Target, a lipid/polyisoprenoid-binding YceI-like domain-containing protein from the Bacteroidota/Chlorobiota group: MKKLFLFIALFVVTNSFAQKYFTRTGSISFYSKAPMENIEATNKQASCVVEFSTGDVAFTVLIKGFQFEKALMQEHFNENYLESDKYPKAEFRGKIAEKIDVTKEGTYDVNVSGTMNIHGVSNQVQTKGKITVKQGSAILQAEFNIGLKDYKIDIPSVVKDKISSTVKIVVNADCKPLKK

Starting design, a 65-residue minibinder: PPRSYADMNPEERRLYDELMEVLRRKAEARPGPDGRSIRILRFFLANVAPGLSAEELRALIREVQ

Co-folded model of the target and the binder:
Amino acid sequence: MKKLFLFIALFVVTNSFAQKYFTRTGSISFYSKAPMENIEATNKQASCVVEFSTGDVAFTVLIKGFQFEKALMQEHFNENYLESDKYPKAEFRGKIAEKIDVTKEGTYDVNVSGTMNIHGVSNQVQTKGKITVKQGSAILQAEFNIGLKDYKIDIPSVVKDKISSTVKIVVNADCKPLKK
Amino acid sequence: PPRSYADMNPEERRLYDELMEVLRRKAEARPGPDGRSIRILRFFLANVAPGLSAEELRALIREVQ
Repeated sequence: MKKLFLFIALFVVTNSFAQKYFTRTGSISFYSKAPMENIEATNKQASCVVEFSTGDVAFTVLIKGFQFEKALMQEHFNENYLESDKYPKAEFRGKIAEKIDVTKEGTYDVNVSGTMNIHGVSNQVQTKGKITVKQGSAILQAEFNIGLKDYKIDIPSVVKDKISSTVKIVVNADCKPLKK
Repeated sequence: PPRSYADMNPEERRLYDELMEVLRRKAEARPGPDGRSIRILRFFLANVAPGLSAEELRALIREVQ
């Protein structure tokens, strides 16, 4: 009896730490503010997996899933910026620094860091985000900027006042428990 | 509201296409991060260039060559 009770207790503890949430319909948008016309795109087919027991988080998105209002800009994005035939995916792999108790509903401010791979190039990203825990969902949200200086882009003098030096990234992923 | 490629006259479109081709060739000629930086610049300039005059487009082509 005591050995069976210990085995059950160990089994319960192990299951309490294995908490994965996922989605395949996460939203990722990017924005470049300019006096002329904003460069904006949204992808609503991002995959996200988060393991709250370890803080591990991963995002994957197909580059060709980004939708632009103008077809020409979408063509330039895929051909000129991302080369999406060669590099079909963007990926993020990282950690949420804070421990989140998924049994306690609420909104939690978090720090997220990790490696972003776009166009076959890896960059370290650190940002603040929010995780909203509800019964049956965990909503991951983040908003952060990437500077053109991070890519060593020199803005030509002719257009210096017309190109934003930053690109804003907005992430919203409503993740559900994987073990359902 | 900003002009689009469709609003450009034939000379402006020719200069726009020349600018894109110049930047494409420069990116291909440079290994590694320098080429990548030029491809990123080319993407952003694709959005800005339809709002430029022919004179501004010529100046930009000269500056990036």

The binder's second helix lies across a largely hydrophobic site, placing Phe43 among target Ile39, Phe68, Met73, His76 and Phe77. Its third helix meets the target loop around Pro156. All structures and outcomes here come from a prediction model, with no binding measured. Each round mutates the working design, the best binder so far, and is judged against it.

## Round 1: positions 2, 37, 40 and 48

With p.Pro2His, p.Ser37Asp, p.Ile40Phe and p.Val48Gln, predicted affinity decreases sharply. Val48 rests against target Val159, Lys162 and Ile163, whereas glutamine hydrogen bonds to the backbone of target Met36 and Glu37. Asp37 loses serine's bond to the target's Tyr151 backbone. His2 and Phe40 add contacts, which may not repay the lost hydrophobic packing at 48. The starting design stays.

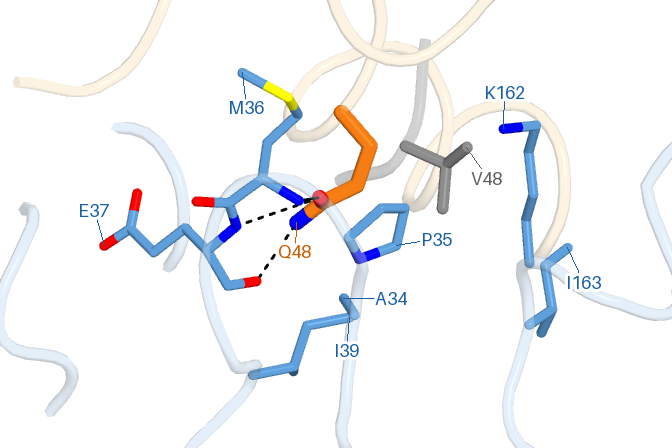
Binder p.Val48Gln near target Met36, Glu37, Lys162 and Ile163, with the old side chain gray, the new one orange and target residues blue. Each close-up shows one of several predicted models, with close polar atoms joined by dashes; the text follows the consensus of the predictions, so the two can differ.

## Round 2: positions 31 and 47

The pair p.Pro31Gly and p.Asn47Ile is predicted to be strongly deleterious and is dropped. Asn47 bonds to the backbone of target Glu37, which an isoleucine side chain cannot do. Pro31 has no lasting target contact, though glycine could loosen its loop. The model cannot place this variant reliably, leaving the cause open.

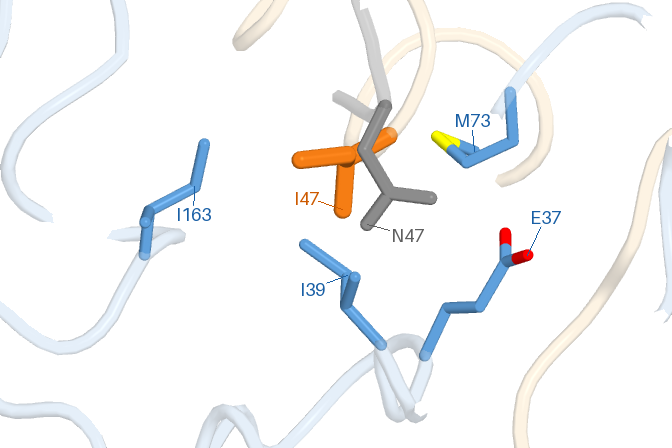
Binder p.Asn47Ile among target Glu37, Ile39 and Met73.

## Round 3: positions 39 and 48

Combining p.Arg39Ser and p.Val48Trp gives a much poorer predicted binder, also discarded. Binder Arg39 only grazes target Asn80 and Glu83. Tryptophan may be too bulky for valine's place beside target Ile163, but with no dependable model of the complex, that is a guess.

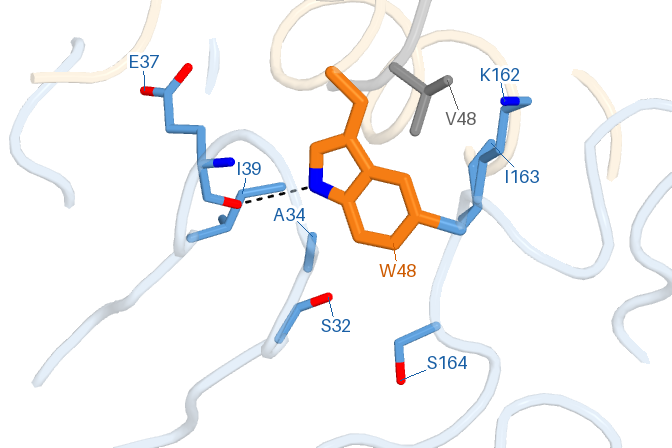
Binder p.Val48Trp near target Ile39, Lys162 and Ile163.

## Round 4: positions 46 and 60

After p.Ala46Pro and p.Leu60Met, the modelled interaction gets far weaker, so neither is kept. Ala46 touches target His76, and Leu60 covers target Pro156 and Val158. The new arrangement is uncertain, but proline lacks the backbone hydrogen a helix needs and could distort the main binding helix.

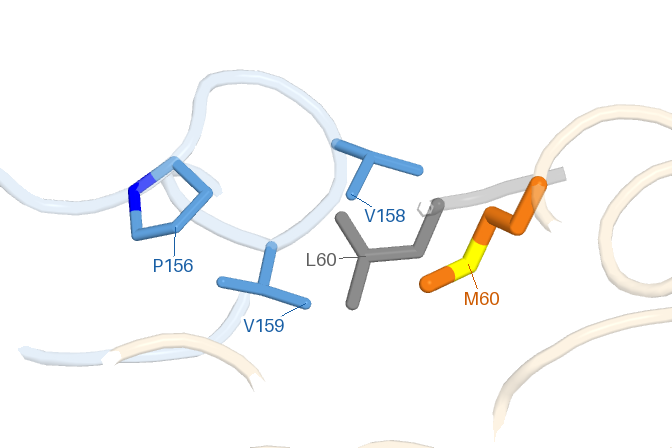
Binder p.Leu60Met beside target Pro156, Val158 and Val159.

## Round 5: positions 37 and 46

Predicted binding is improved by p.Ser37Ala with p.Ala46Ser, and this becomes the working design. Ala37 exchanges serine's bond to the target's Tyr151 backbone for packing against target Lys152. Ser46 stays on target His76, and binder Arg36 picks up target Pro88. Alanine favors helices, which may outweigh the lost bond.

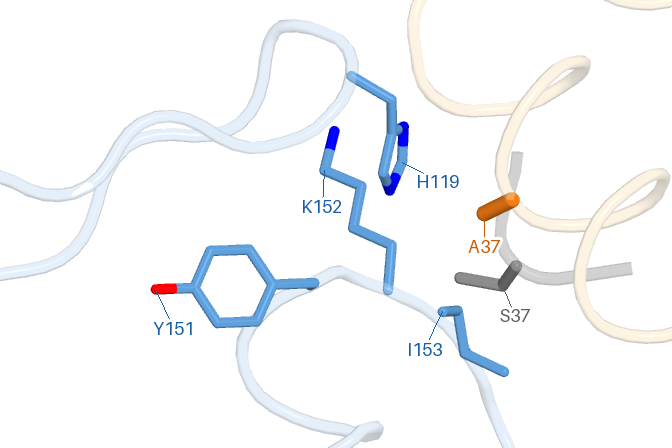
Binder p.Ser37Ala near target Tyr151, Lys152 and Ile153.

## Round 6: positions 41 and 63

With p.Leu41Met and p.Glu63Lys, predicted binding is greatly reduced, and both are rejected. Leu41 leans on target Pro156, while Glu63 accepts hydrogen bonds from the side chain of target Ser157 and the backbone of Ser157 and Val158. Lysine's side chain cannot accept these, a plausible cost, although the model finds no trustworthy placement.

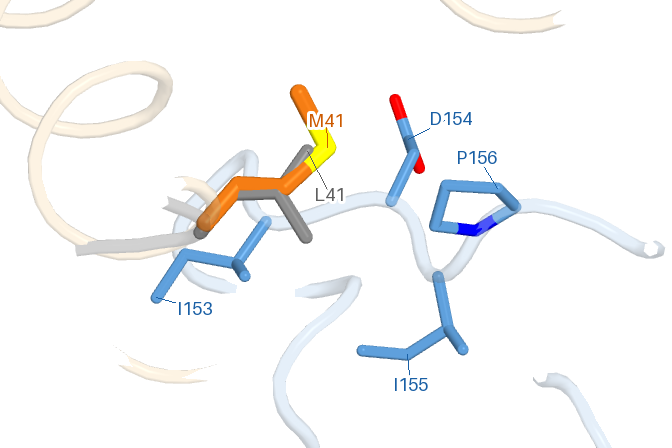
Binder p.Leu41Met, laid onto the earlier design's pose, near target Ile153 and Pro156.

## Round 7: positions 44 and 51

Together, p.Phe44Leu and p.Gly51Asn are predicted to be beneficial and are carried forward. Phe44 reaches target Ser32, Ile39, Leu148 and Ile163; leucine retains only Ile163. In a binder loop, Asn51 packs against target Met36, where glycine had no stable contact. That addition may help, but the contacts do not clearly explain the gain.

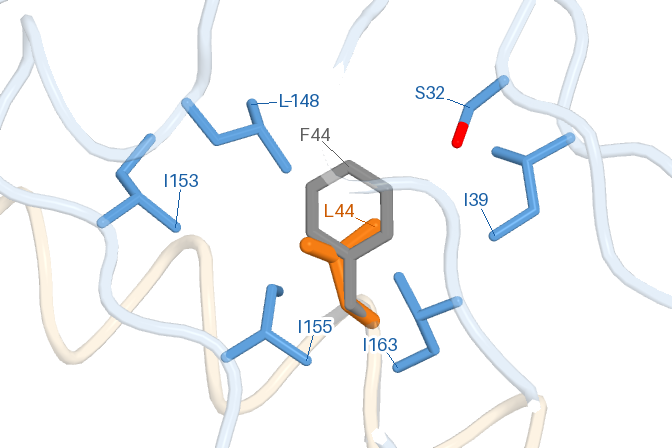
Binder p.Phe44Leu among target Ser32, Ile39, Leu148 and Ile163.

## Round 8: positions 39, 44, 45 and 63

The set p.Arg39Leu, p.Leu44Ile, p.Leu45Tyr and p.Glu63Ile makes a far poorer predicted binder and is set aside. Ile63 still touches target Pro156 but loses glutamate's hydrogen bonds. Binder position 39 shifts from target Ser84 to Tyr81, and position 45 from target Val159 to Ile163, which Ile44 also touches. Both replacements of Glu63 remove a hydrogen-bond acceptor, suggesting the target loop needs one.

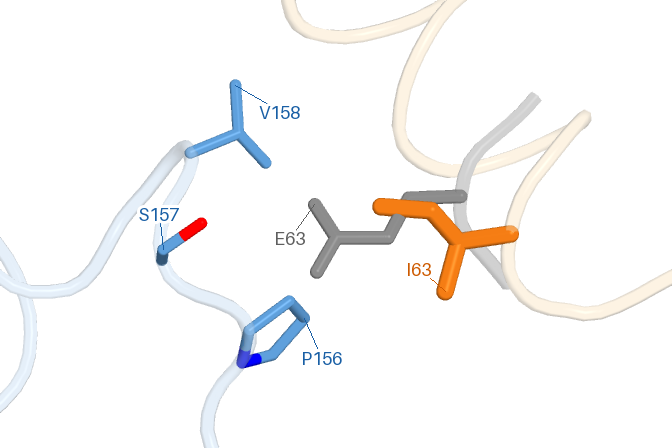
Binder p.Glu63Ile beside target Pro156, Ser157 and Val158.

## Round 9: positions 40 and 43

Predicted affinity decreases with p.Ile40Ser and p.Phe43Leu, so the working design stands. Ser40 keeps target Ile153 but loses His119. Leu43 holds target Met73, His76 and Phe77 but no longer reaches Ile39, Phe68 or Asn80. Both smaller side chains probably leave the center of the site underfilled.

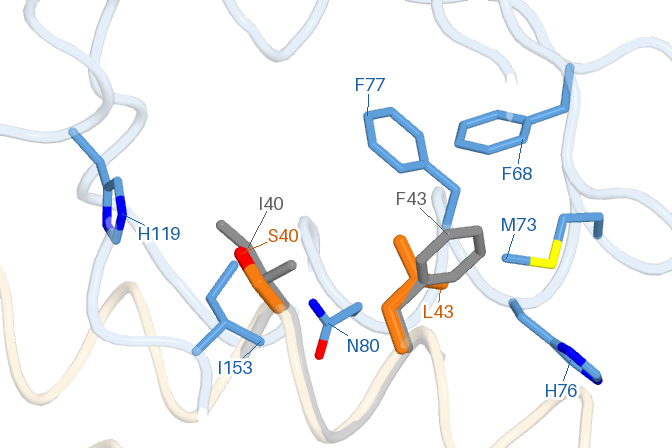
Binder p.Phe43Leu and p.Ile40Ser near target Phe68, Phe77, His119 and Ile153.

## Round 10: positions 36 and 46

The mutations p.Arg36Asp and p.Ser46Ala are predicted to be neutral and are not adopted. Asp36 still touches target His119, but loses arginine's bond to its backbone and the contact with target Pro88. Ala46 packs on target His76 without serine's hydrogen bond. Neither bond seems essential.

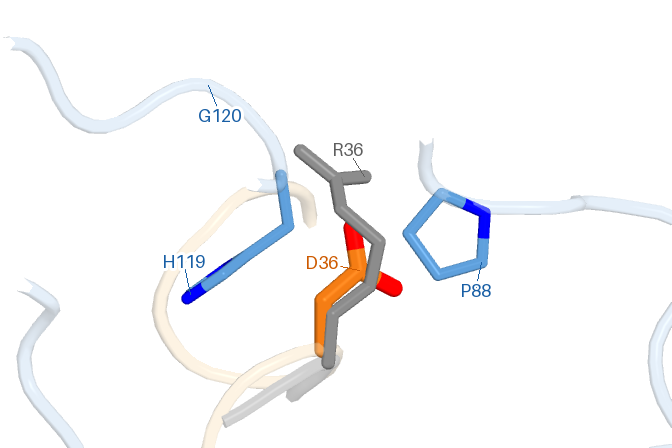
Binder p.Arg36Asp near target Pro88, His119 and Gly120.

## Round 11: positions 39 and 45

The modelled interaction gets much weaker with p.Arg39Lys and p.Leu45Tyr, and neither survives. Binder Lys39 keeps the charge but only brushes target Ser84. Tyr45 trades target Val159 for Pro156 and Ile163, while binder Leu41 loses target Pro156 and Glu63 loses its bond to the Ser157 side chain. Leu41 also lost that contact in round 8, so tyrosine may crowd this loop.

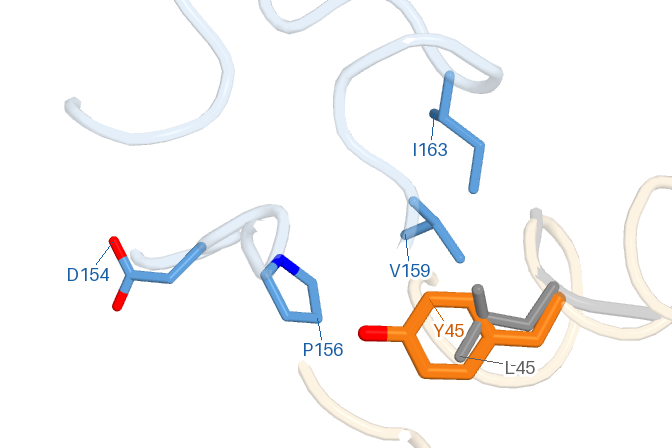
Binder p.Leu45Tyr near target Pro156, Val159 and Ile163.

## Round 12: positions 36 and 60

Introducing p.Arg36Tyr and p.Leu60Tyr is predicted to be highly deleterious, and the pair is discarded. Both tyrosines keep their predecessors' packing partners, though Tyr36 lacks the bond to target His119. Binder Ile40 loses target His119, and Val64 loses target Pro156, hinting that the rings push their neighbors away.

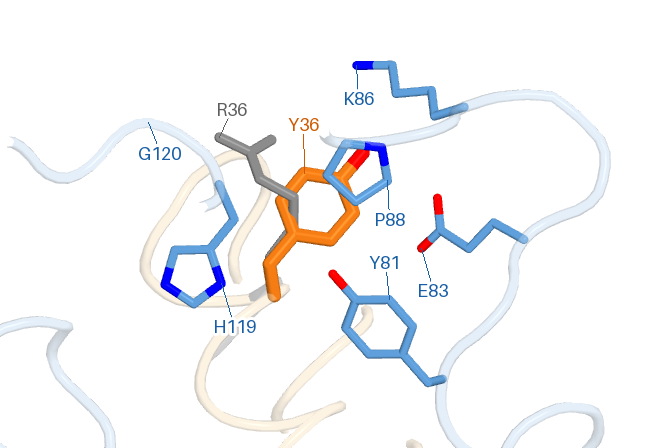
Binder p.Arg36Tyr near target Tyr81, Pro88 and His119.

## Round 13: positions 4, 36, 44 and 47

With p.Ser4Arg, p.Arg36Ser, p.Leu44Phe and p.Asn47Ile, predicted affinity increases, giving a new working design. Arg4 forms a salt bridge with target Glu37 and packs on Leu72, despite the like charge of target Lys70 nearby. Ser36 touches target Tyr87 and bonds to His119. Phe44 regains target Ser32, Ile39 and Leu148, and Ile47 swaps a bond to target His76 for packing across Ile39, Met73 and His76.

Fuller hydrophobic packing plausibly helps, though the credit cannot be divided. Ile47 also appeared in round 2, so that loss may reflect Gly31 or the different surrounding sequence.

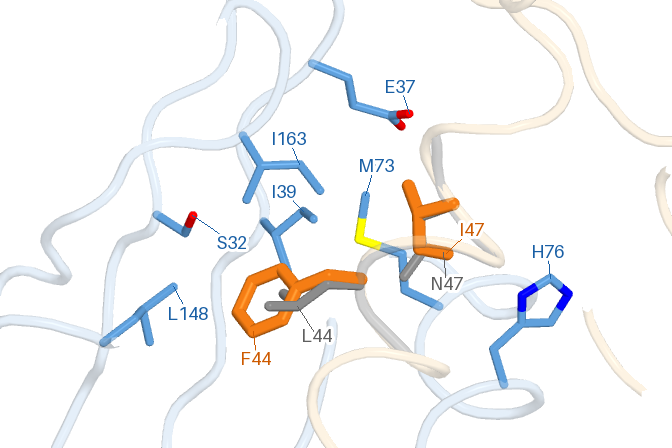
Binder p.Leu44Phe and p.Asn47Ile among target Ile39, Met73, His76, Leu148 and Ile163.

## Round 14: positions 16 and 60

Predicted binding is sharply reduced by p.Tyr16Phe with p.Leu60Gln, which are left behind. Tyr16, in the first helix, hardly reaches target His76, and phenylalanine makes no lasting contact. Gln60 still meets target Pro156 and Val158, so contacts explain little. A polar amide may suit them poorly, but methionine and tyrosine also came with large losses, so leucine's shape may matter too.

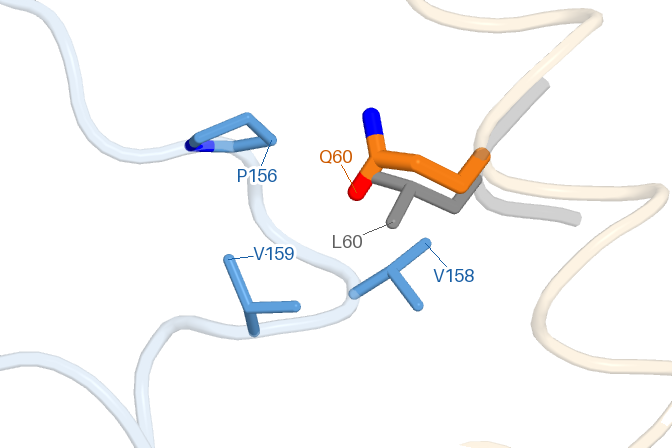
Binder p.Leu60Gln beside target Pro156, Val158 and Val159.

## Round 15: positions 4 and 33

After p.Arg4Tyr and p.Pro33Thr, predicted binding is essentially unchanged, and the working design remains. Tyr4 replaces the salt bridge to target Glu37 with a hydrogen bond. Thr33 keeps proline's packing on target Tyr87, Gly120 and Val121 and adds bonds to Tyr87 and Lys152. Binder Ala37 loses target Ile153 and Phe44 loses target Ser32, so gains and losses may cancel.

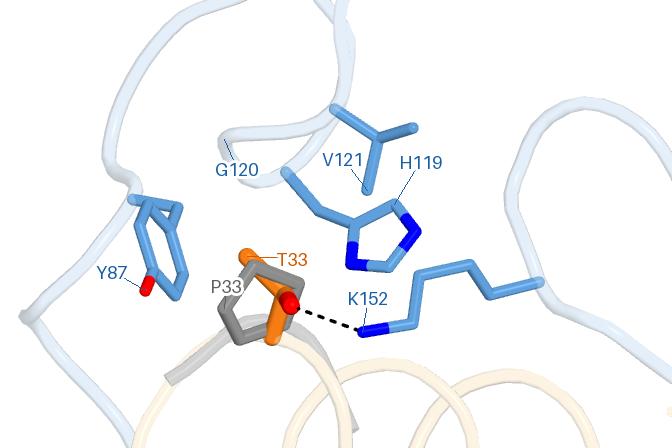
Binder p.Pro33Thr near target Tyr87, Val121 and Lys152.

## Round 16: positions 33 and 46

The pair p.Pro33Glu and p.Ser46Ala is predicted to be neutral and is not retained. Glu33 forms a salt bridge with target Lys152 and bonds through its backbone to target Tyr87, but gives up some of proline's packing. Ala46 again forgoes the bond to target His76. The salt bridge may add little because binder Asp34 already pairs with that lysine in the working design.

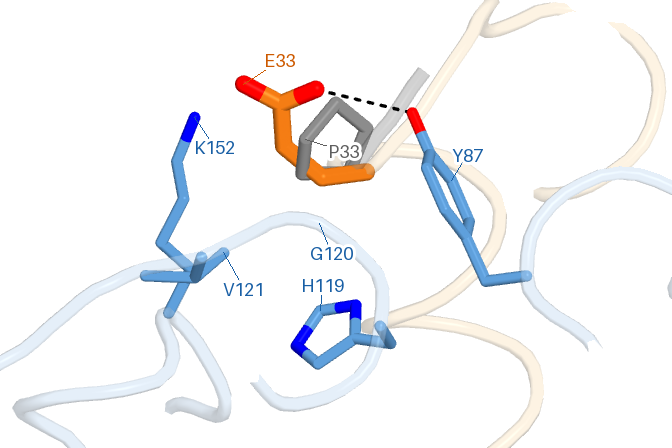
Binder p.Pro33Glu near target Tyr87, Val121 and Lys152.

## Round 17: positions 34 and 41

With p.Asp34Gly and p.Leu41Lys, the modelled interaction gets weaker, and both are rejected. Gly34 loses the salt bridge to target Lys152 and may destabilize the helix. Lys41 still touches target Pro156 but brings a charge to a nonpolar contact. Either could account for the decline.

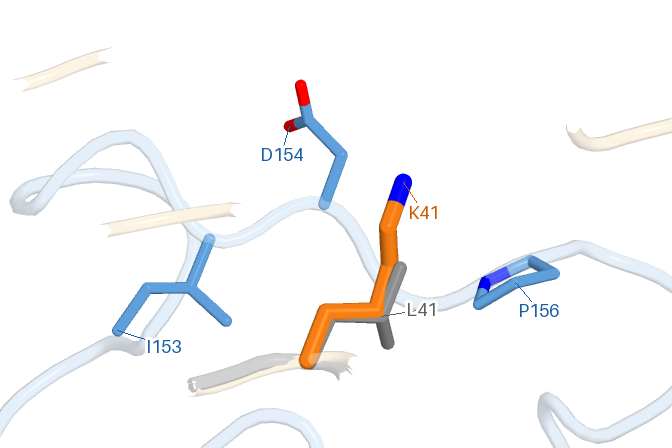
Binder p.Leu41Lys near target Ile153, Asp154 and Pro156.

## Round 18: positions 39 and 52

The variant with p.Arg39Leu and p.Leu52His is a far poorer predicted binder and is dropped. His52 bonds to target Lys162 but loses leucine's hydrophobic contact with Val159, and binder Arg4 loses its salt bridge to target Glu37. Position 39 scarcely meets the target with either side chain. Every replacement of binder Arg39 accompanies a large loss, which its contacts do not explain, and none was tested alone.

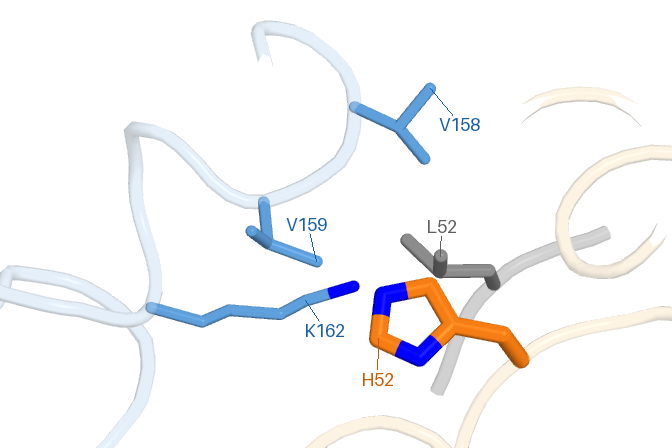
Binder p.Leu52His beside target Val158, Val159 and Lys162.

## The final design

The best design comes from round 13: PPRRYADMNPEERRLYDELMEVLRRKAEARPGPDGSAIRILRFFLSIVAPNLSAEELRALIREVQ

It carries p.Ser4Arg, p.Arg36Ser, p.Ser37Ala, p.Ala46Ser, p.Asn47Ile and p.Gly51Asn, with Phe44 restored. It is a much better predicted binder than the start, with a confidently modelled interface.

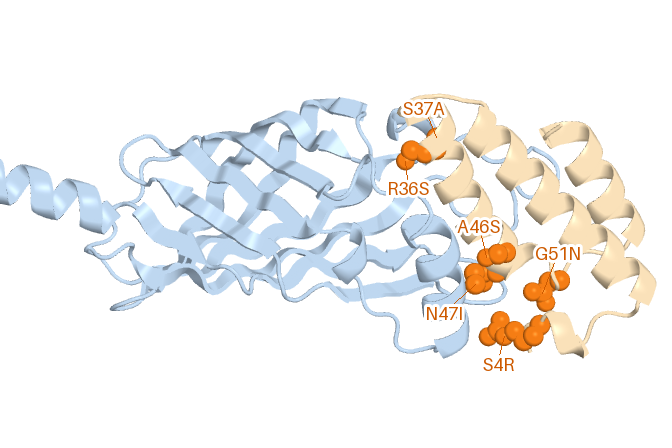
The final complex, with the target pale blue, the binder pale orange and side chains that differ from the start as orange spheres.

## What this target wants

Because mutations always came in groups, preferences at single positions are inferences. The predictions favor a hydrophobic face on the binder's second helix: Phe43 against target Phe68 and Phe77, Ile40 against Tyr81 and Ile153, Phe44 against Leu148 and Ile163, and Ile47 against Met73. Leucine is also workable at 44.

Along the target loop from Pro156 to Ile163, they favor compact aliphatic side chains, with binder Val48 and leucines at 41, 45, 52 and 60, plus Glu63 to accept hydrogen bonds. At the rim, the favored design pairs binder Arg4 with target Glu37, Asp34 with target Lys152 and Glu56 with target Lys162, and keeps Ala37 small and Asn51 on target Met36. Binder positions 4, 33, 36 and 46 tolerate some variety.

The predictions argue against bulky rings or polar substitutes at those aliphatic positions, shrinking Ile40 and Phe43 together, putting proline or glycine into the main helix, and replacing binder Arg39 or Glu63.